Target, flavodoxin: MKTLVTYMSQTGNTKKIAEAIYGELEGEKDIKPITEVKDLQGYDLAFIGFPIMQFDIPPVVKDFVSANTSGKKIAIFMTHAVPEGFEAIHSWTGSYEQAAAGADILGKFDCQGELAQPIIDMLLKADDPQMKAFGEMGPSTKGQPDESRVQKAKAFAKEVQAKV

Starting minibinder, 67 residues: MPPYRIKMSRDEREAFWELAQLASAEARRYFGSALQRALDEDSDDVVIPDIDERDGRQLIMSLALAQ

Computed backbone of the complex, before any changes:
Amino acid sequence: MKTLVTYMSQTGNTKKIAEAIYGELEGEKDIKPITEVKDLQGYDLAFIGFPIMQFDIPPVVKDFVSANTSGKKIAIFMTHAVPEGFEAIHSWTGSYEQAAAGADILGKFDCQGELAQPIIDMLLKADDPQMKAFGEMGPSTKGQPDESRVQKAKAFAKEVQAKV
Amino acid sequence: MPPYRIKMSRDEREAFWELAQLASAEARRYFGSALQRALDEDSDDVVIPDIDERDGRQLIMSLALAQ
Repeated sequence: MKTLVTYMSQTGNTKKIAEAIYGELEGEKDIKPITEVKDLQGYDLAFIGFPIMQFDIPPVVKDFVSANTSGKKIAIFMTHAVPEGFEAIHSWTGSYEQAAAGADILGKFDCQGELAQPIIDMLLKADDPQMKAFGEMGPSTKGQPDESRVQKAKAFAKEVQAKV
Repeated sequence: MPPYRIKMSRDEREAFWELAQLASAEARRYFGSALQRALDEDSDDVVIPDIDERDGRQLIMSLALAQ
């Protein structure tokens, strides 16, 4: 069995979870940014990770999934600034489910990530109550994904790999 | 329609510019190019033409929460 961990990450949150998953996997394994992966040939399992962006899967990830996952066993991991269990996260799923329609999705994982300080600073100074409210949440994201989230991602990796 | 304007420091413009590059083509068209102009001009005044205030706020918030 050969497993790929591939991801898109801009601020490091998703990469941190990708590295935790990779380190927990047994057997032959690779970890690569999604832009370095042409297809899933030779992999029995792929973990595909991304931040939720514009309340959806980022375009580069959507294109990759659409082109490469039919007939493949995959698992999805996502990071987002809002806490886990935030109900709207479920509504952010339609696009990747459609893109992965031919795949065997063995599991899904999501967790909170840290909001970058310049983003927090801009939100807090904006003349808009909703932006200020998100900026006020920002300090509570510091240090995310934390050790607890990393351990949950490792457990997820084991659970998914056992299904292959 | 008047352009949507928002103040961003250089660090803020750089952070949002990076996010916009990975986002939808529409976000790059409206917000990414406005950020690039403000960075090129070293201006805190980010001016987004052809988008109203409500849609501009929504676009920015949708990118800010991407982490």

The site on the target combined loops (Q10, M53, Q54, F55, A81) with a largely hydrophobic helical surface (I119, M122, L123, M131, F134), bordered by the charged D121, K125 and D128. The binder met it mainly through its first and third helices and its C-terminus. All structures and outcomes were computed, not measured, so each effect on binding is a prediction.

The starting design served as the initial baseline. Substituting I to Q at position 60, L to R at 63 and L to E at 65 was predicted to impair binding severely, and no reliable complex was modeled. These third-helix residues had packed against target M131, Q54, and F55 and F134, respectively. Polar replacements plausibly suited that surface poorly, although their effects could not be separated.

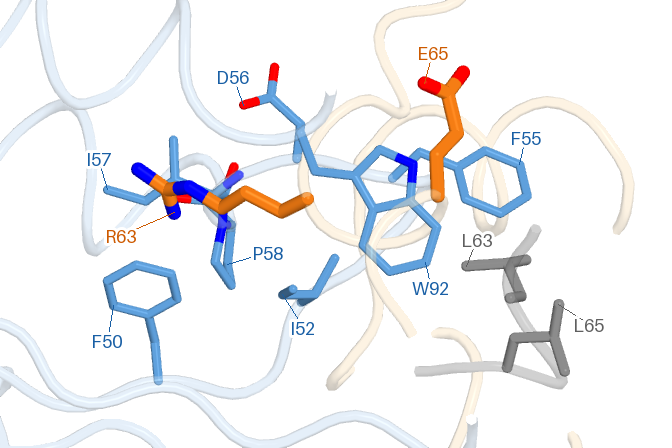
L to E at 65 and L to R at 63 are overlaid on the earlier pose near target I52, F55 and W92, with old side chains gray, new ones orange and target residues blue. In every panel, a dashed line is a polar contact in that particular model; the text counts only contacts that most of the models share.

For A to S at position 38, predicted binding moved neither up nor down, and the baseline was retained. This second-helix position made no persistent contact with the target as either residue.

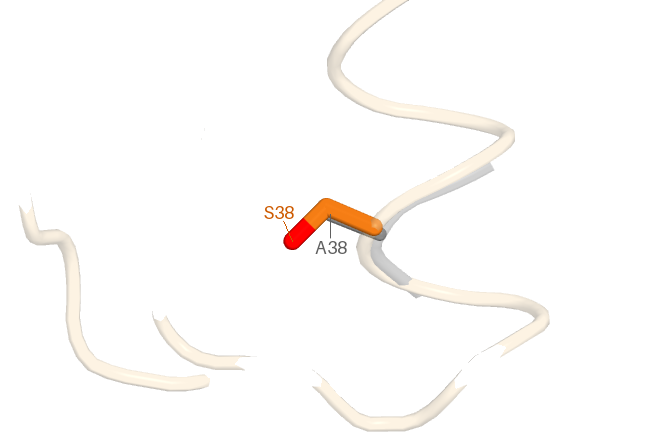
A to S at 38 is shown, with no target residue near enough to draw.

With L to Y at position 22, A to Q at 23 and A to P at 64, the complex was predicted to be much less stable, and its arrangement was uncertain. Binder L22 had rested on target M8, Q10 and M53, A23 had grazed the site, and A64 had met target L123. Added bulk or a proline disrupting the third helix could each have been responsible.

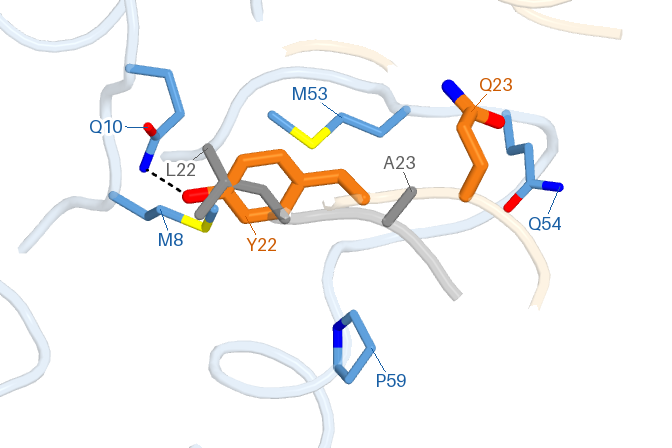
L to Y at 22 and A to Q at 23 are shown with target M8, Q10, M53, Q54 and P59.

Together, E to L at position 12, A to V at 64 and Q to E at 67 strongly disfavored modeled binding, leaving no dependable pose. Binder E12 had formed a salt bridge with target K125, which leucine cannot make. Valine added branching where alanine had met target L123, and glutamate put a charge where Q67 had hydrogen-bonded to target T11.

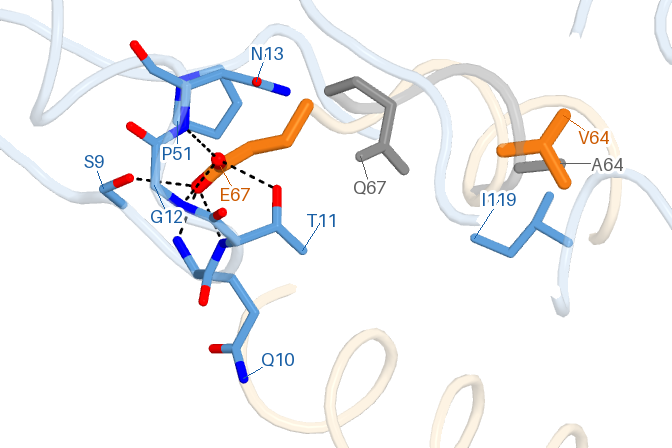
Q to E at 67 and A to V at 64 are shown with target T11, N13, P51 and I119.

M to A at position 8, A to L at 64 and Q to L at 67 amounted to a large predicted impairment, again without a credible complex. The mutant shortened a side chain that had covered target M122, enlarged the one facing target L123, and removed the terminal residue's polar amide. No single cause could be assigned.

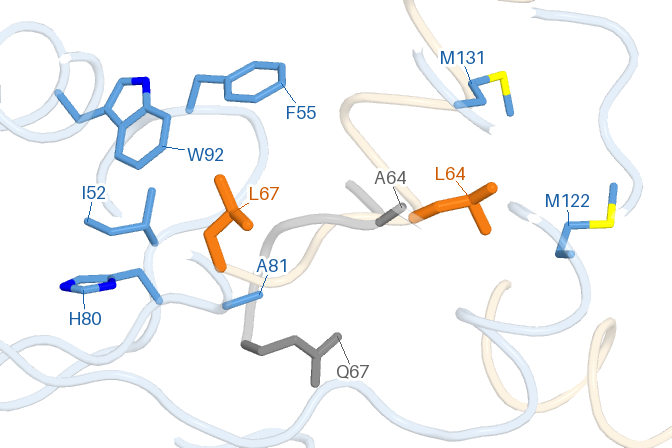
Q to L at 67 and A to L at 64 are shown with target F55, H80, A81 and M131.

The mutant carrying E to F at position 12, S to E at 24 and Q to N at 58 performed far worse than the baseline in prediction and could not be placed reliably. Phenylalanine could not pair with target K125, and the longer glutamate may have disturbed the hydrogen bonds from binder position 24 to target Q54. Binder Q58 had only brushed target F55.

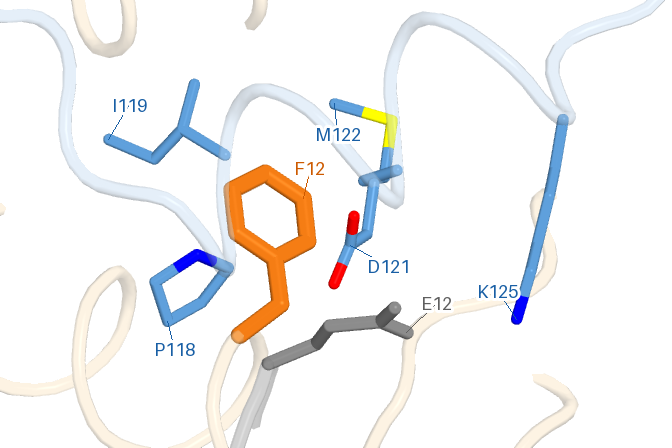
E to F at 12 is shown with target P118, D121, M122 and K125.

S to G at position 62 was predicted to improve binding, and this mutant became the baseline. Glycine gave up serine's packing against target Q54 and F55 but kept the backbone hydrogen bond to Q54. Nearby, binder A64 gained target F134, while L65 exchanged F134 for I52 and H80. Removing the side chain may have let the third helix settle more favorably.

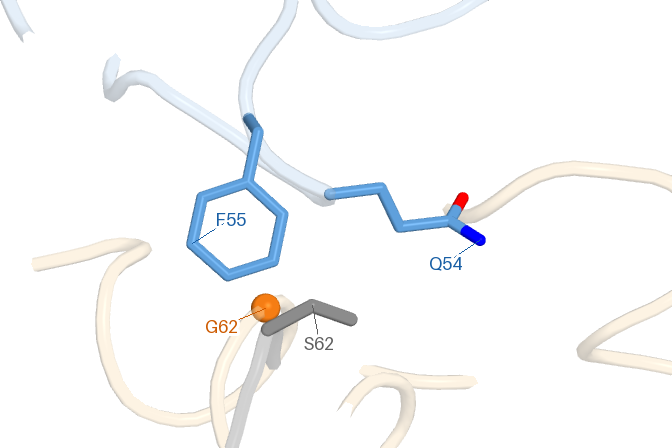
S to G at 62 is shown with target Q54 and F55.

For R to Q at position 57, Q to R at 58 and Q to A at 67, predicted binding stayed about level, and none was adopted. At position 57, a hydrogen bond replaced the salt bridge to target D128. Binder R58 packed on target F55, while A67 lost the hydrogen bonds to target T11 and A116 but kept those from its backbone to N13 and T79. Gains and losses may have canceled.

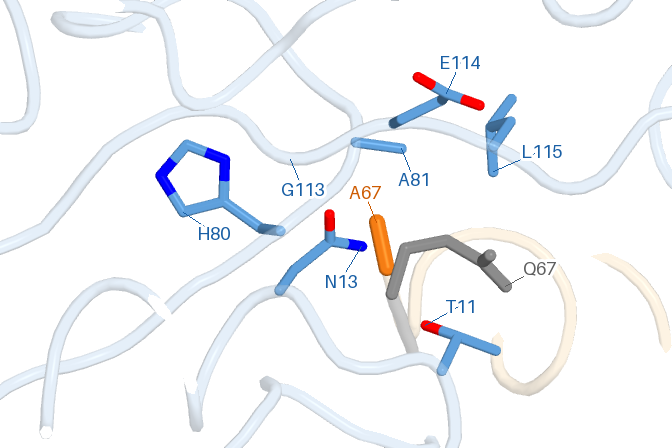
Q to A at 67 is shown with target T11, N13, H80, A81 and G113.

With Q to R at position 58, M to L at 61 and Q to A at 67, the complex was predicted to be more stable, and all three entered the baseline. Binder R58 again lay against target F55, A67 fitted against target H80, A81 and G113, and L61 kept methionine's contacts with target Q130, M131 and F134. This mutant differed from the preceding one only in having R57 and L61. The retained salt bridge, the less flexible leucine, or both could therefore explain its advantage.

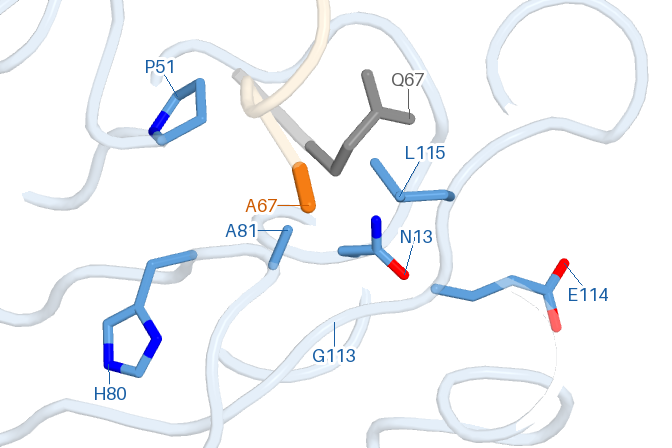
Q to A at 67 is shown with target N13, H80, A81, G113 and L115.

Together, K to R at position 7, A to P at 23 and R to E at 57 strongly disfavored predicted binding. Position 7 remained peripheral, but E57 placed a negative charge beside target D128, where arginine had formed a salt bridge. Binder P23 no longer packed on target Q54, and neighboring S24 lost its hydrogen bonds to that residue. Repulsion and loop distortion were both plausible causes.

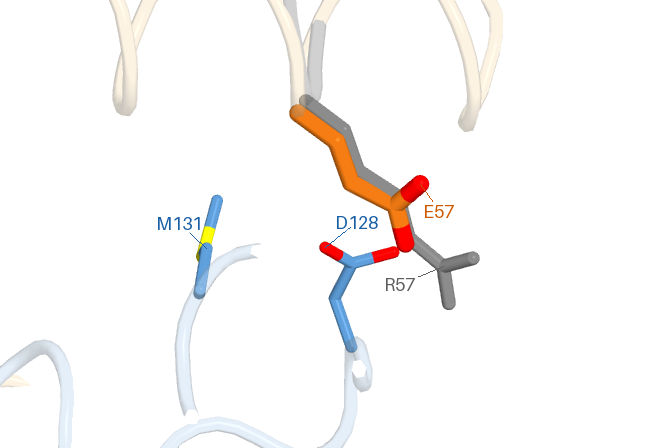
R to E at 57 is shown with target D128 and M131.

L to D at position 65 was a predicted impairment. Aspartate made a backbone hydrogen bond to target A81 and lay against target W92 and F134, whereas leucine had packed on A81 and F134. The cost of burying a carboxylate among aromatic rings likely outweighed that bond, consistent with the earlier mutant containing E65.

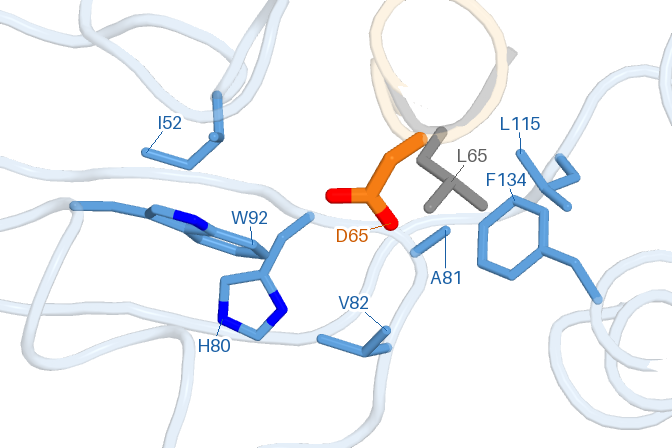
L to D at 65 is shown with target H80, A81, W92 and F134.

The mutant with A to P at position 23, R to Q at 57 and A to K at 67 was predicted to perform far below the baseline. Binder K67 reached target E114 and L115, but Q57 lacked the salt bridge to target D128. As in the other P23 mutant, binder S24 lost its backbone hydrogen bond to target Q54. Since Q57 had been tolerated in another combination, proline was a reasonable but unproven suspect.

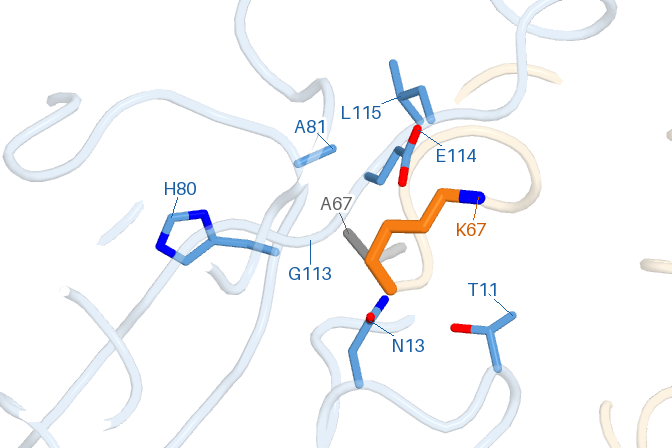
A to K at 67 is shown with target N13, H80, E114 and L115.

I to Y at position 6, R to L at 58 and A to W at 67 were expected to weaken binding greatly, and no trustworthy pose emerged. Binder I6 had packed on target M122 and M131, R58 on target F55, and A67 against the target's H80 and A81. Either new aromatic ring may have been too large for its space.

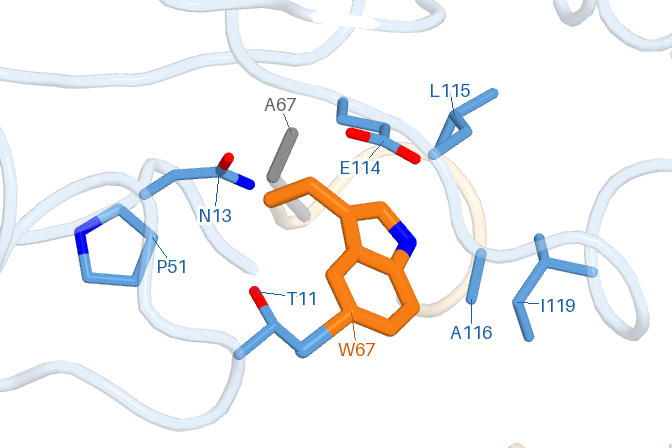
A to W at 67 is shown with target N13, P51, L115 and I119.

For F to L at position 16, the direction of predicted binding was downward. Leucine still touched target I119 and M122, but binder I6 lost target M122 and M131, and binder A15 lost target P118. The larger ring apparently helped hold the surrounding residues against the target.

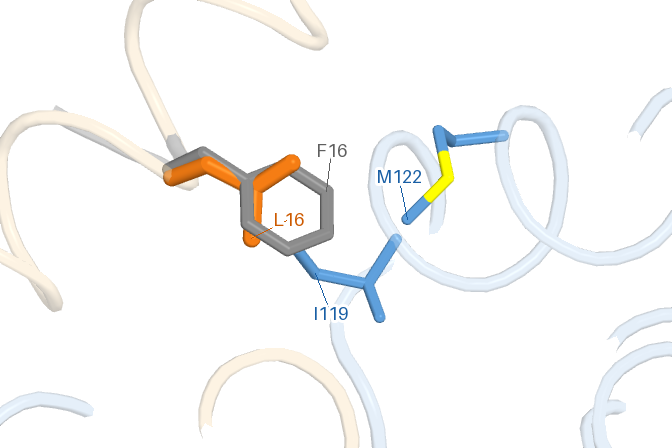
F to L at 16 is shown with target I119 and M122.

With A to R at position 64, the complex was expected to be far less stable, and the model found no convincing arrangement. Alanine had packed against target L123, in a hydrophobic spot probably too tight for a long, charged side chain. The earlier proline, valine and leucine mutants agreed with a need for alanine, although each carried other substitutions.

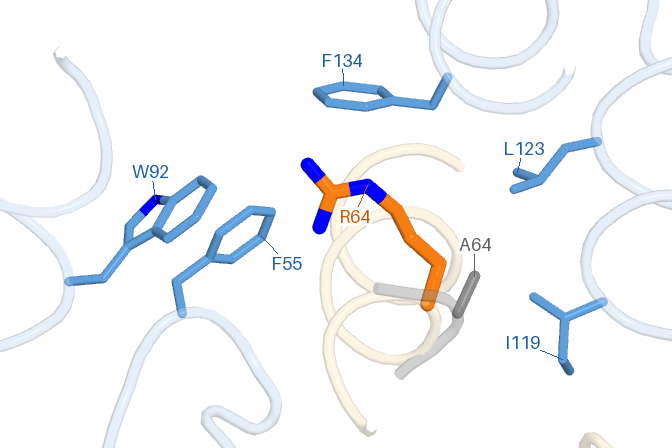
A to R at 64 is shown with target F55, I119, L123 and F134.

D to I at position 11 had a neutral influence on predicted binding and was not kept. Isoleucine packed against target P118, which aspartate had only skimmed. This contact at the edge of the site apparently added little.

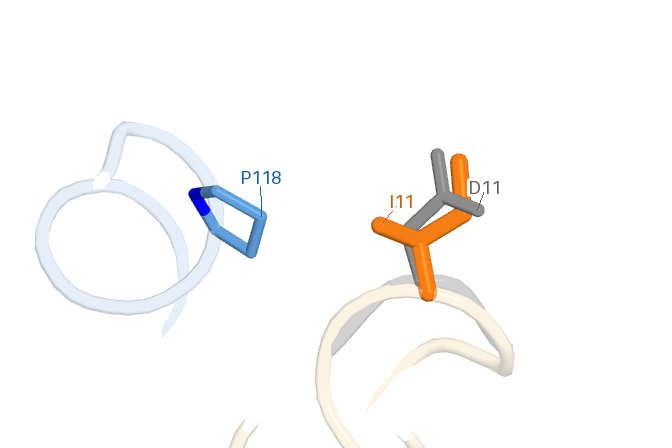
D to I at 11 is shown with target P118.

Y to Q at position 4, L to V at 61 and A to I at 66 produced a large predicted impairment. Binder Q4 lost a marginal contact with target M131, V61 traded target Q130 for F55, and I66 reached target P51 as well as M53. Meanwhile, binder I6 left target M122 and M131, and S24 lost its backbone bond to target Q54. The branched replacements may have shifted the binder's seating, but neither was tested alone.

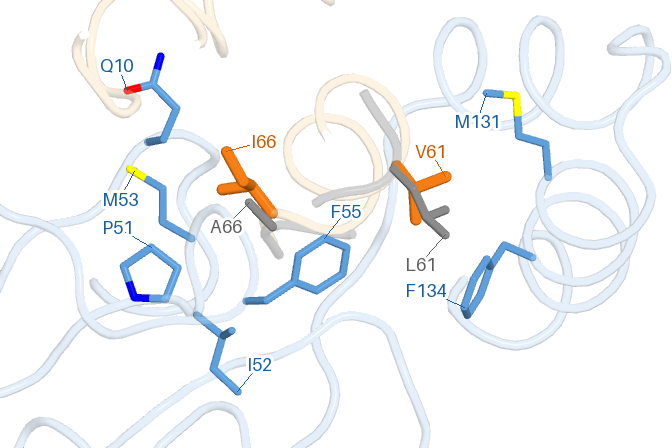
L to V at 61 and A to I at 66 are shown with target P51, M53, F55, M131 and F134.

The mutant with M to E at position 8 performed far worse than the baseline in the model. Glutamate still lay against target M122, but the pose shifted, separating binder I6 from target M131 and A15 from target P118, and breaking the backbone bond from S24 to target Q54. A charged group was probably a poor partner for this hydrophobic patch.

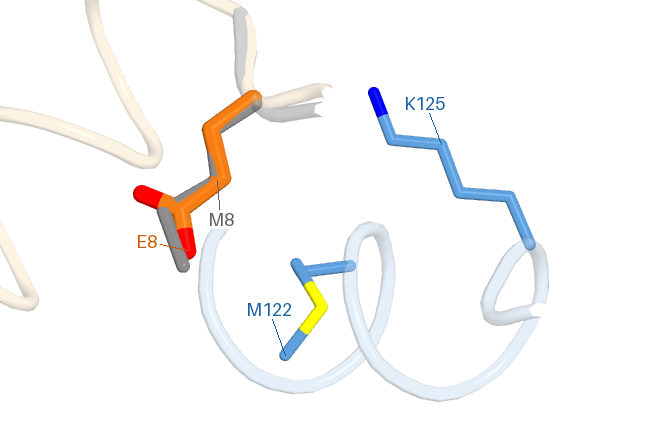
M to E at 8 is shown with target M122 and K125.

S to D at position 24, F to L at 31 and L to M at 59 were predicted to improve binding, and all three were kept. Binder D24 preserved serine's backbone and side-chain hydrogen bonds to target Q54, while L31 and M59 made no lasting target contact. The contacts did not explain the gain.

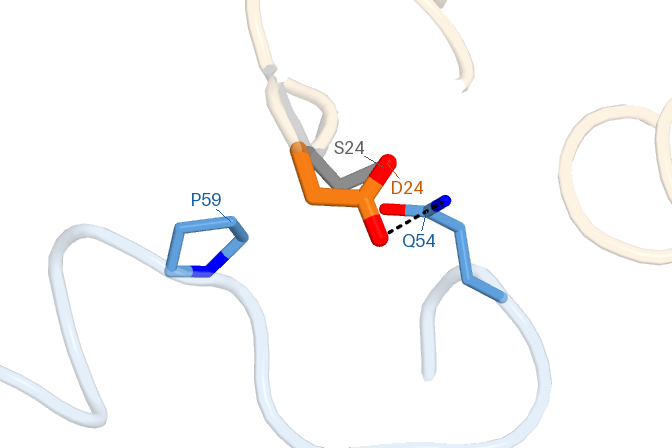
S to D at 24 is shown with target Q54 and P59.

That mutant was the best design overall, with a confidently modeled interface and predicted binding far better than at the start. It carried D24, L31, R58, M59, L61, G62 and A67.

Final sequence: MPPYRIKMSRDEREAFWELAQLADAEARRYLGSALQRALDEDSDDVVIPDIDERDGRRMILGLALAA

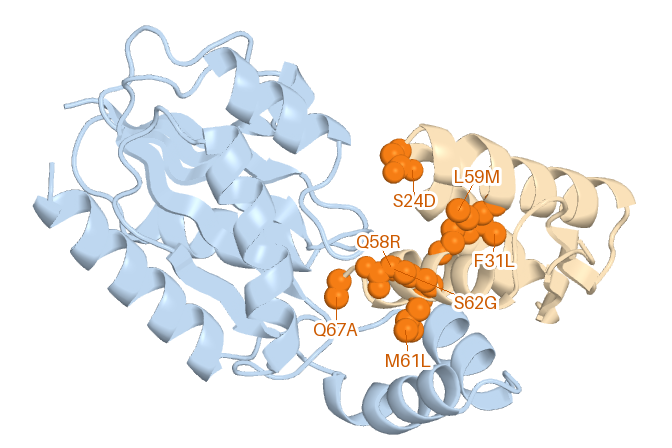
The final complex is shown with the target pale blue, the binder pale orange and side chains that differ from the start as orange spheres.

Overall, the predictions favored hydrophobic coverage of the target's helical surface by binder I6, M8, F16, I60, L61, A64 and L65. Single substitutions supported methionine at 8, an aromatic ring at 16, glycine at 62, alanine at 64 and leucine at 65. On evidence from combined substitutions, the favored polar anchors were binder E12 against target K125, R57 against target D128, and a short hydrogen-bonding residue at 24 against target Q54. Binder R58 on target F55 and a small terminal A67, bonded through its backbone to target N13 and T79, completed the preferred arrangement. The predictions disfavored charge at binder positions 8, 64 and 65 and, less certainly, an acid at 57, proline at 23 and large rings at 6 or 67.